Design review of an antibody Fv against a DUF1844 domain-containing protein

The starting design was an antibody Fv modelled across the helices and adjoining loops of a DUF1844 domain-containing protein from a candidate division NC10 bacterium. All structures and outcomes here were computed, and none was measured experimentally.

Target sequence: MPEEPKGGGGTEQAGEAGPADFSQFVLMLASAALIHLGALADPTGRGIEQDPEQARRTIDILTLLQAKTAGNLSPDEAALLERLLHDLRMRYLKAIGHLKGTPP

Starting design: VH: QVQLVQSGAEVKKPGSSVKVSCKSSGGSIRNYAFSWVRQAPGQGLDWMGGIIPIYGAAAYAQKFQGRVTISADIFSNTAYMELNSLTSEDTAVYFCARATNNYLFFDMAVWGQGTTVTVSS VL: QSALTQPPAVSGTPGQRVTISCSGSDSNIGVFFVNWYQQFPGTAPKLLIYSNSKRPSVVPDRFSGSKSGTSASLAISGLQSEDEAEYYCAAFDLESVTVVFGGGTQLTVL

Predicted complex (target, then binder):
Amino acid sequence: MPEEPKGGGGTEQAGEAGPADFSQFVLMLASAALIHLGALADPTGRGIEQDPEQARRTIDILTLLQAKTAGNLSPDEAALLERLLHDLRMRYLKAIGHLKGTPP
Amino acid sequence: QVQLVQSGAEVKKPGSSVKVSCKSSGGSIRNYAFSWVRQAPGQGLDWMGGIIPIYGAAAYAQKFQGRVTISADIFSNTAYMELNSLTSEDTAVYFCARATNNYLFFDMAVWGQGTTVTVSS
Amino acid sequence: QSALTQPPAVSGTPGQRVTISCSGSDSNIGVFFVNWYQQFPGTAPKLLIYSNSKRPSVVPDRFSGSKSGTSASLAISGLQSEDEAEYYCAAFDLESVTVVFGGGTQLTVL
């Protein structure tokens, strides 16, 4: 009595998100920057050491990618990259004290 | 062939803690991000938090901040979620889920079978 | 209150096309991919649509997803009784650095 498909949760494409694409690459770089800016926290206090200068290097790479891909991105890709750069730059400024309002 | 096998059901008293395990078979957890999602009876999906095991980097939904700890042990190929200070509102099925990547936990491509936690007073 | 808004219920008859809406914001759907999950009672959710519109190979092509602005839609064509389930949209929220789910939509096949 085979009444319904049995493949409702098989091992098809396990660990695969489909073909590699530009948005996945951008998200991988953005996640590394977010980690270095402390946006991912470990409540046990054993967390990742923040490194704003490493985050800035990654932001620079994303900026270079934006320039090199100008005119060749889909609307979704362009919007993602633009919004990620804006957010990362604001987080970077906060991390180095430019947005705290307290002079050094 | 990747499966996420979770620890068995638990019955807990209010004020106690529960730690649910999620063992991956068929692939190293260092290659993937993981999420924990719960579902109270008759309710929707409630994202609790996630972890990127290779970095030990975690994020938590505000609702659970301070009560939940998500961790991973690459040697045992197991992810963990510990929820403290349990109340009856924590009665739910708890799922682990694996992303397709190791840098963000936003997709949940492979799911564990779920772990029922019952908190009874 | 979910960060993503879905209708609580939709219904259709076999063979119909139904759609399920998902409304979010500029910090999530507006800039990030939308995923859809299908859940049958008593089981774990299953990834149905990823990256707005892509299907895992085991998902029939009668399921389709789309995104426009801060909203997303799941369409099911050729509705079958087996499609009766709960459907959730989800997206990453860049401001909170969390995943947000919609409240879920119960699909009833009449």
């Amino acid at each position: 009595m085979p009444e319904e498909p049995k493949g409702g949760g098989g091992t098809e494409q396990a660990g695969e998100a489909g073909p590699a694409d530009f948005s996945q690459f951008v998200l991988m770089l953005a996640s590394a920057a977010l980690i270095h800016l402390g946006a991912l926290a470990d409540p046990t206090g054993r967390g990742i050491e923040q490194d704003p200068e490493q985050a800035r290097r990654t932001i620079d790479i994303l900026t270079l990618l934006q320039a090199k891909t100008a005119g060749n991105l889909s609307p979704d890709e362009a919007a993602l990259l633009e919004r990620l750069l804006h957010d990362l730059r604001m987080r970077y400024l906060k991390a180095i004290g430019h947005l705290k309002g307290t002079p050094p | 062939q990747v499966q996420l096998v979770q620890s068995g059901a638990e019955v807990k008293k209010p004020g106690s803690s529960v730690k649910v395990s999620c063992k991956s078979s068929g692939g190293s957890i260092r290659n993937y991000a993981f999420s924990w999602v719960r579902q109270a009876p008759g309710q929707g999906l409630d994202w609790m938090g996630g972890i990127i095991p290779i970095y030990g980097a975690a994020a938590y939904a505000q609702k659970f901040q301070g009560r939940v700890t998500i961790s991973a042990d690459i040697f045992s190929n197991t992810a963990y979620m510990e929820l403290n200070s349990l109340t009856s509102e924590d009665t739910a099925v708890y799922f682990c889920a694996r992303a397709t990547n190791n840098y963000l936990f936003f997709d949940m491509a492979v799911w564990g079978q779920g772990t029922t936690v019952t908190v009874s007073s | 209150q979910s960060a993503l808004t879905q209708p609580p219920a939709v219904s259709g008859t076999p063979g119909q096309r139904v759609t399920i809406s998902c409304s979010g914001s500029d910090s999530n759907i507006g800039v990030f991919f939308v995923n859809w999950y299908q859940q049958f009672p008593g089981t774990a959710p299953k990834l149905l649509i990823y990256s707005n519109s892509k299907r895992p190979s085991v998902v029939p092509d009668r399921f389709s997803g789309s995104k426009s602005g801060t909203s997303a839609s799941l369409a099911i064509s050729g509705l079958q009784s087996e499609d009766e389930a709960e459907y959730y949209c989800a997206a990453f929220d860049l401001e909170s650095v969390t995943v947000v789910f919609g409240g879920g939509t119960q699909l009833t096949v009449l």

Numbering is sequential along each chain and follows no antibody scheme. Binder residues are marked VH or VL, and unmarked residues belong to the target.

CDR-H3 lay against the helical face carrying Q24, L27, M28 and S31, while CDR-H2 met I35 and the loop from L40 to I48. CDR-L1 and CDR-L3 reached a second helical patch at R83, L84, D87 and R91, and CDR-L2 formed a salt bridge with D21. Each design was made from, and compared with, the best so far, called the incumbent.

The first design combined F to Q at VH position 106 with E to P at VL position 95. The phenylalanine had rested on L27, and the glutamate's backbone had hydrogen-bonded to R91. With both mutations in the sequence, predicted affinity was lower. The variant could not be placed reliably, so neither mutation could be singled out.

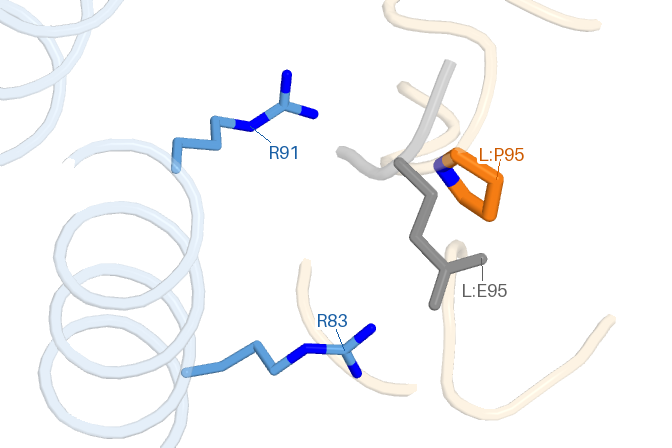
E to P at VL position 95, overlaid on the earlier pose near R83 and R91, with the old side chain gray, the new one orange and target residues blue. Throughout, dashed lines are the polar contacts of just the one model drawn; a bond that most other predictions lack is treated as absent in the text.

Next came Y to E at VH position 32, a CDR-H1 site without a consistent target contact. It was predicted to hurt binding. No dependable pose emerged, and the contacts did not explain the loss.

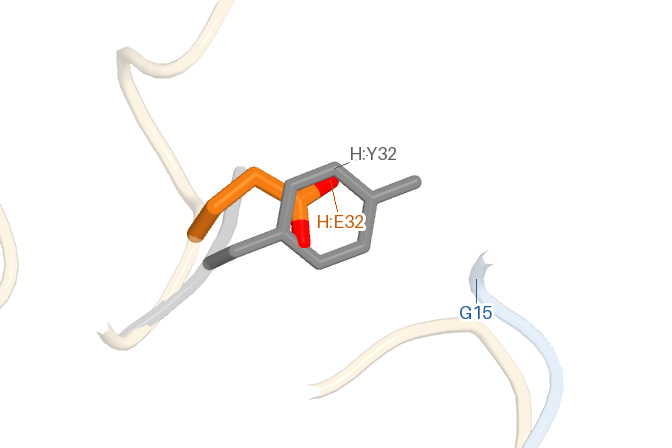
Y to E at VH position 32, overlaid on the earlier pose near G15.

A to I at VH position 57 enlarged a CDR-H2 residue that sat against L40 and I48. The computed verdict on binding was unfavorable. The pose was uncertain, but a branched side chain may have been too bulky so close to the target loop.

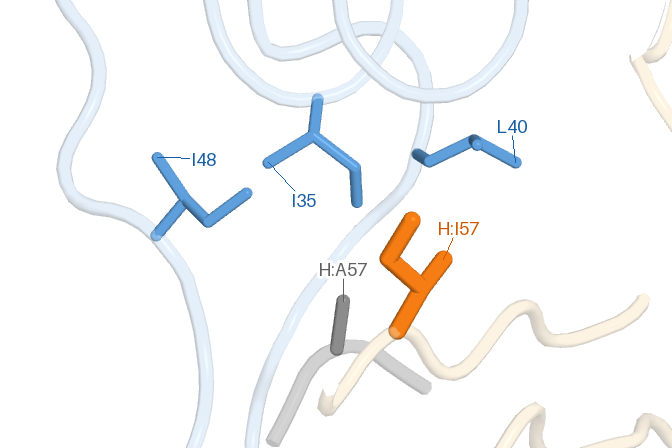
A to I at VH position 57, with I35, L40 and I48.

Y to H at VH position 103 was paired with L to N at VL position 94. The tyrosine had hydrogen-bonded to Q24 and covered L27, M28 and S31, while the leucine had lain against L84 and D87. Against the incumbent, this design lost on predicted binding. It had no trustworthy pose, though making both sites more polar plausibly cost hydrophobic contact with the helices.

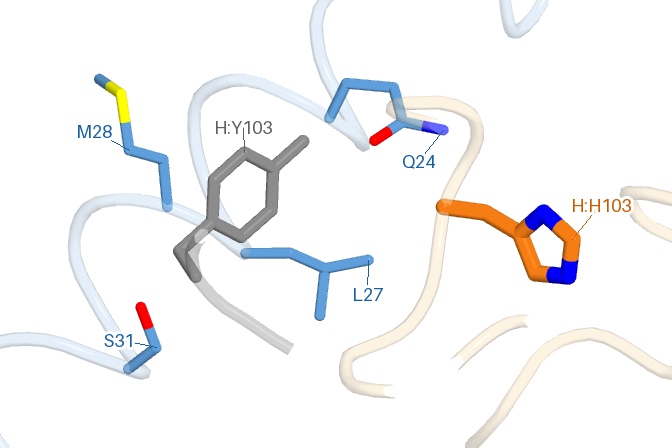
Y to H at VH position 103, overlaid on the earlier pose with Q24, L27, M28 and S31.

The next design carried G to N at VH position 56, F to I at VL position 32 and E to P at VL position 95. The glycine had grazed D42 and I48, the phenylalanine had contacted L27, and the glutamate's backbone had bonded to R91. Once these were in place, predicted affinity was far higher, and this design became the incumbent. VH N56 hydrogen-bonded to D42 and T44 and leaned on P43, VL I32 brushed L27 and L80, and VL P95 kept the backbone bond to R91. An amide reaching the loop's polar groups may have helped, but no mutation was isolated.

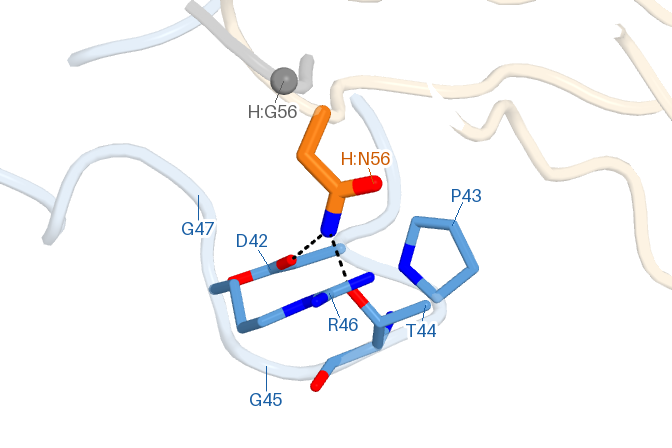
G to N at VH position 56, beside the target loop from D42 to G47.

Then came F to Q at VH position 106 with K to R at VL position 54. The phenylalanine by now had no stable contact, and the lysine was paired with D21. Together they helped modelled binding, and both were carried forward. VH Q106 hydrogen-bonded to Q24, while VL R54 kept the salt bridge and reached the backbone of P19. VH Y60, VH T69 and VH S71 gained framework contacts with P43, although VH N56 lost its bonds to D42 and T44. The new polar contacts probably contributed. Both mutations from the first design were now in the incumbent, suggesting that their effect depended on the surrounding sequence.

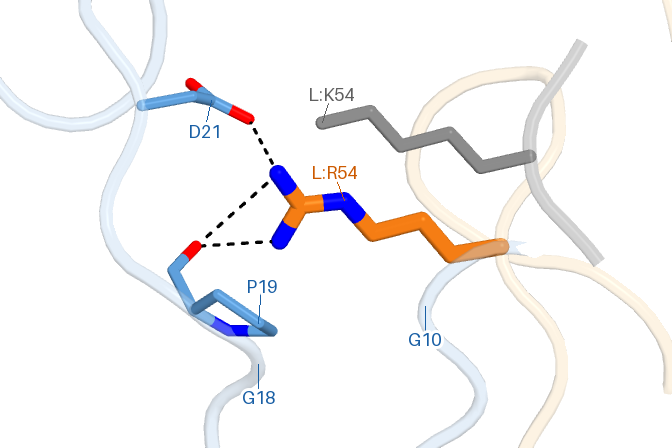
K to R at VL position 54, with G18, P19 and D21.

Three VL mutations followed: D to G at position 26, I to F at position 32 and S to G at position 53. The aspartate's backbone had bonded to R83, the isoleucine had skimmed L27 and L80, and the serine had made no lasting contact. The predicted effect on binding was strongly unfavorable. No reliable placement was found. Two new glycines may have loosened the loops, though the restored phenylalanine could also have mattered.

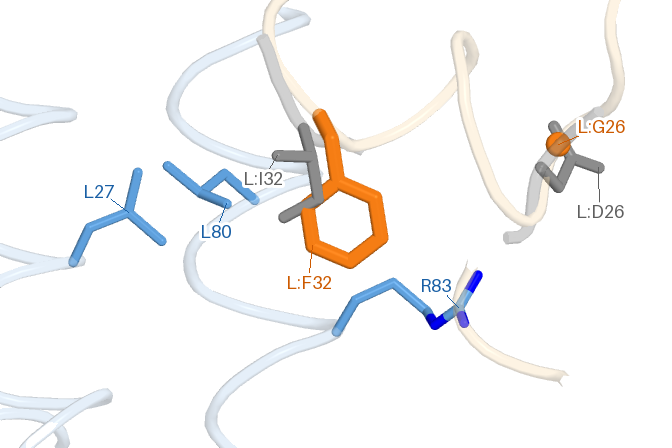
I to F at VL position 32 and D to G at VL position 26, overlaid on the earlier pose with L27, L80 and R83.

A to T at VH position 58 came with I to Y at VL position 32. The alanine had shared a backbone-to-backbone hydrogen bond with A41, and the isoleucine had lightly met L27 and L80. In predicted binding, the advantage went to the incumbent. VH T58 kept that bond, added another to A41 and touched P43, while VL Y32 settled against L27, L80 and L84. A backbone bond between VL S57 and E12 disappeared, but the otherwise richer contacts did not account for the decline.

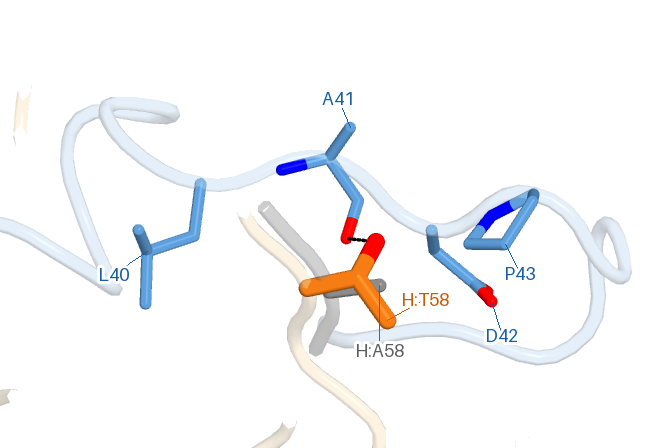
A to T at VH position 58, with L40, A41, D42 and P43.

Another pair was A to V at VH position 57, where alanine rested on L40, and I to L at VL position 32, at the edge of L27 and L80. With these in the sequence, expected affinity was far lower. The valine contacted I35, L40 and I48 and the leucine met L84, while VH T69 and VH S71 came away from P43. As with isoleucine earlier, bulk at VH position 57 may have disturbed the loop's seating, although the VL mutation could have shared the blame.

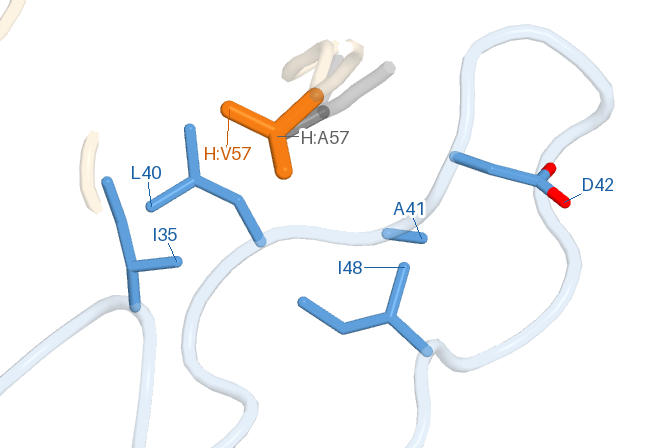
A to V at VH position 57, with I35, L40 and I48.

T to S at VH position 100 removed a methyl group from a CDR-H3 residue lying against G15 and E16. It was predicted to help binding, and the design became the incumbent. The serine only grazed E16, and the pose shifted. VH Y103 gained packing against P19 and Q24, while VH R98 lost its bond to G15 and VL R54 left P19. The smaller side chain perhaps let CDR-H3 settle better against the helix.

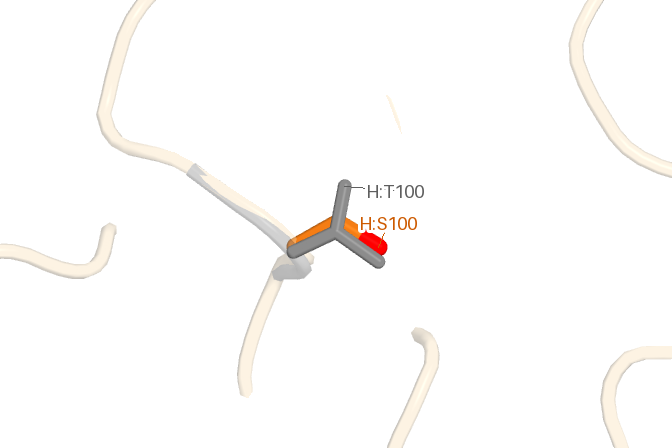
T to S at VH position 100, with the old binder overlaid on the new pose.

Three VH mutations were tried together: Y to F at position 32, I to T at position 51 and Y to L at position 103. VH Y32 now hydrogen-bonded to the backbone of A14 and G15, VH I51 just reached P43, and VH Y103 covered P19, Q24, L27 and M28. The computed call on binding was strongly unfavorable. In a shifted pose, VH F32 and VH T51 had no consistent contacts, VH L103 missed P19, and VH N101 lost its bond to Q24. Removing one tyrosine's hydroxyl and the other's broad ring was a likely cause, though the effects could not be separated.

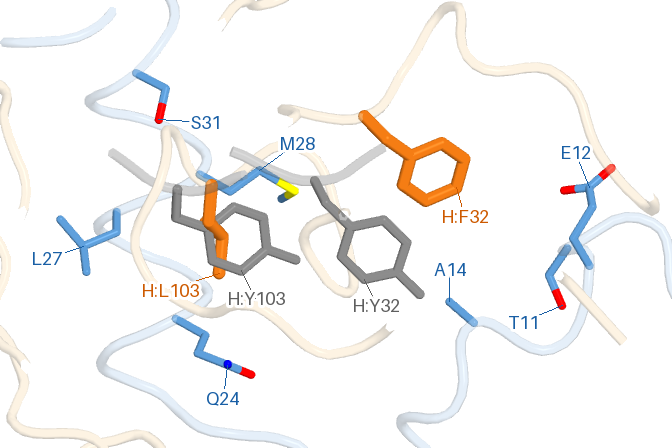
Y to L at VH position 103 and Y to F at VH position 32, with A14, Q24, L27 and M28.

A to G at VH position 59 removed a CDR-H2 methyl group that touched L40. Against the incumbent, predicted binding was roughly a tie, and the alanine stayed. The pose moved and the glycine kept only faint contact with L40, suggesting that this methyl contributed little.

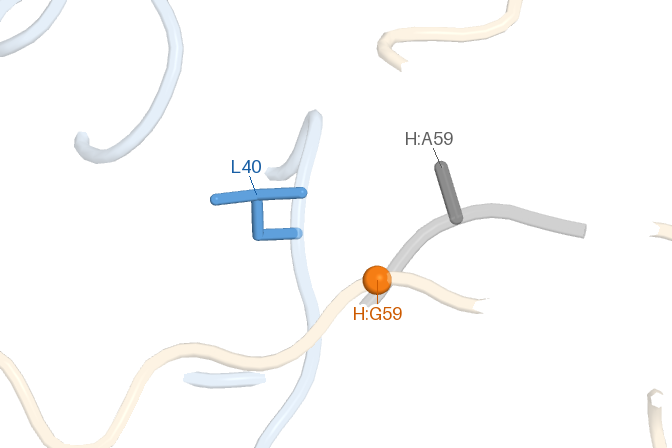
A to G at VH position 59, beside L40.

Another VH design combined N to D at position 31, L to Y at position 104 and Q to A at position 106. The asparagine had no regular partner, the leucine sat against S31 and L34, and the glutamine bonded to Q24 and touched L27. Once all three were in, modelled affinity was far lower. VH Y104 contacted L27 instead, while VH D31 and VH A106 held no stable contacts. The shifted pose restored the bonds from VH N56 to D42 and T44 but gave up contacts at L40 and P43. The larger ring and the missing amide may both have unseated CDR-H3.

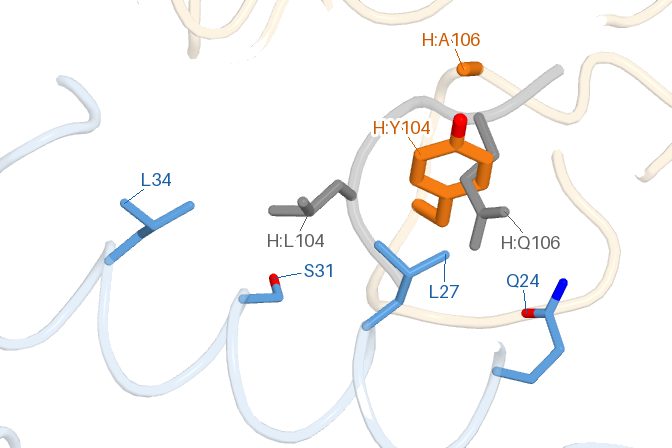
L to Y at VH position 104 and Q to A at VH position 106, with Q24, L27, S31 and L34.

Y to W at VH position 55 was joined by L to P at VH position 104. The tyrosine had leaned on I35, and the leucine on S31 and L34. The pair was predicted to hurt binding severely. The complex could not be modelled with confidence. Proline may have distorted CDR-H3, or tryptophan may have crowded I35.

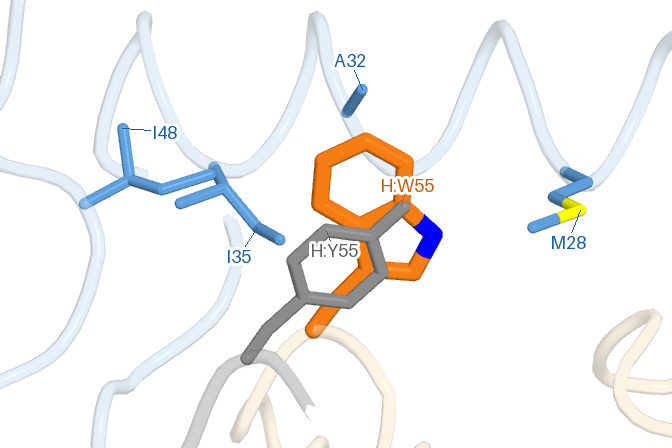
Y to W at VH position 55, with M28, A32, I35 and I48.

A to F at VH position 58 was evaluated with R to M at VH position 98. The alanine had held its backbone bond to A41, while the arginine no longer had a persistent contact. The prediction for binding was strongly unfavorable. VH F58 lay against D42 and R46, and its backbone bond moved to L40. As the pose shifted, VH N56 left P43 and VH Y60 lost its hydrogen bond there. The large ring probably pushed the backbone pairing out of register, though losing the arginine's charge may also have mattered.

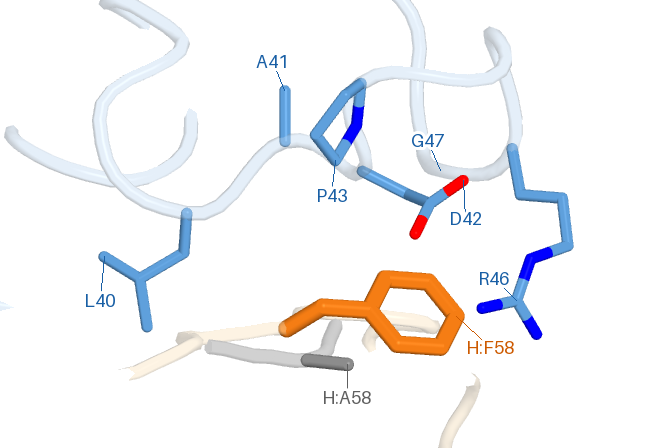
A to F at VH position 58, with L40, A41, D42, P43 and R46.

The best design overall was the one that introduced T to S at VH position 100. It also carried G to N at VH position 56, F to Q at VH position 106, F to I at VL position 32, K to R at VL position 54 and E to P at VL position 95. Its predicted binding was far better than the starting design's, and its interface was modelled with confidence.

Final design: VH: QVQLVQSGAEVKKPGSSVKVSCKSSGGSIRNYAFSWVRQAPGQGLDWMGGIIPIYNAAAYAQKFQGRVTISADIFSNTAYMELNSLTSEDTAVYFCARASNNYLFQDMAVWGQGTTVTVSS VL: QSALTQPPAVSGTPGQRVTISCSGSDSNIGVIFVNWYQQFPGTAPKLLIYSNSRRPSVVPDRFSGSKSGTSASLAISGLQSEDEAEYYCAAFDLPSVTVVFGGGTQLTVL

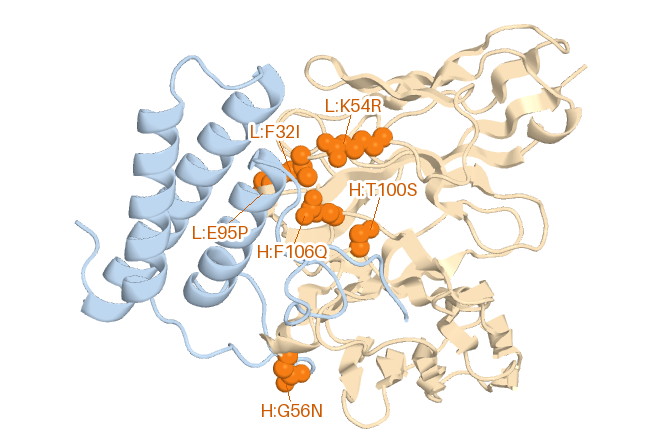
The final complex, with the target pale blue, the binder pale orange and side chains that differ from the start shown as orange spheres.

On the helical face from Q24 to L34, the predictions favored hydrophobic cover from VH Y103 and VH L104, with the amides of VH N101 and VH Q106 bonding to Q24 and VL F33 against S23 and L27. They preferred serine to threonine at VH position 100, the only gain traced to a single mutation. Along the loop from L40 to P43, they favored alanines at VH positions 57 and 58, backbone pairing with A41, VH N56 and the framework against P43, and the hydrophobic VH F105 and VL V97 on L40.

At the edges, the favored design placed tyrosine at VH position 32 near A14 and G15, a positive side chain at VL position 54 opposite D21, and leucine at VL position 94 against L84, with VL backbone bonds to R83 and R91. The predictions argued against bulk at VH positions 57 and 58, and against replacing VH Y32, VH Y103, VH L104 or VL I32, although most of that evidence came from combined mutations. Added contacts alone did not reliably improve predicted binding.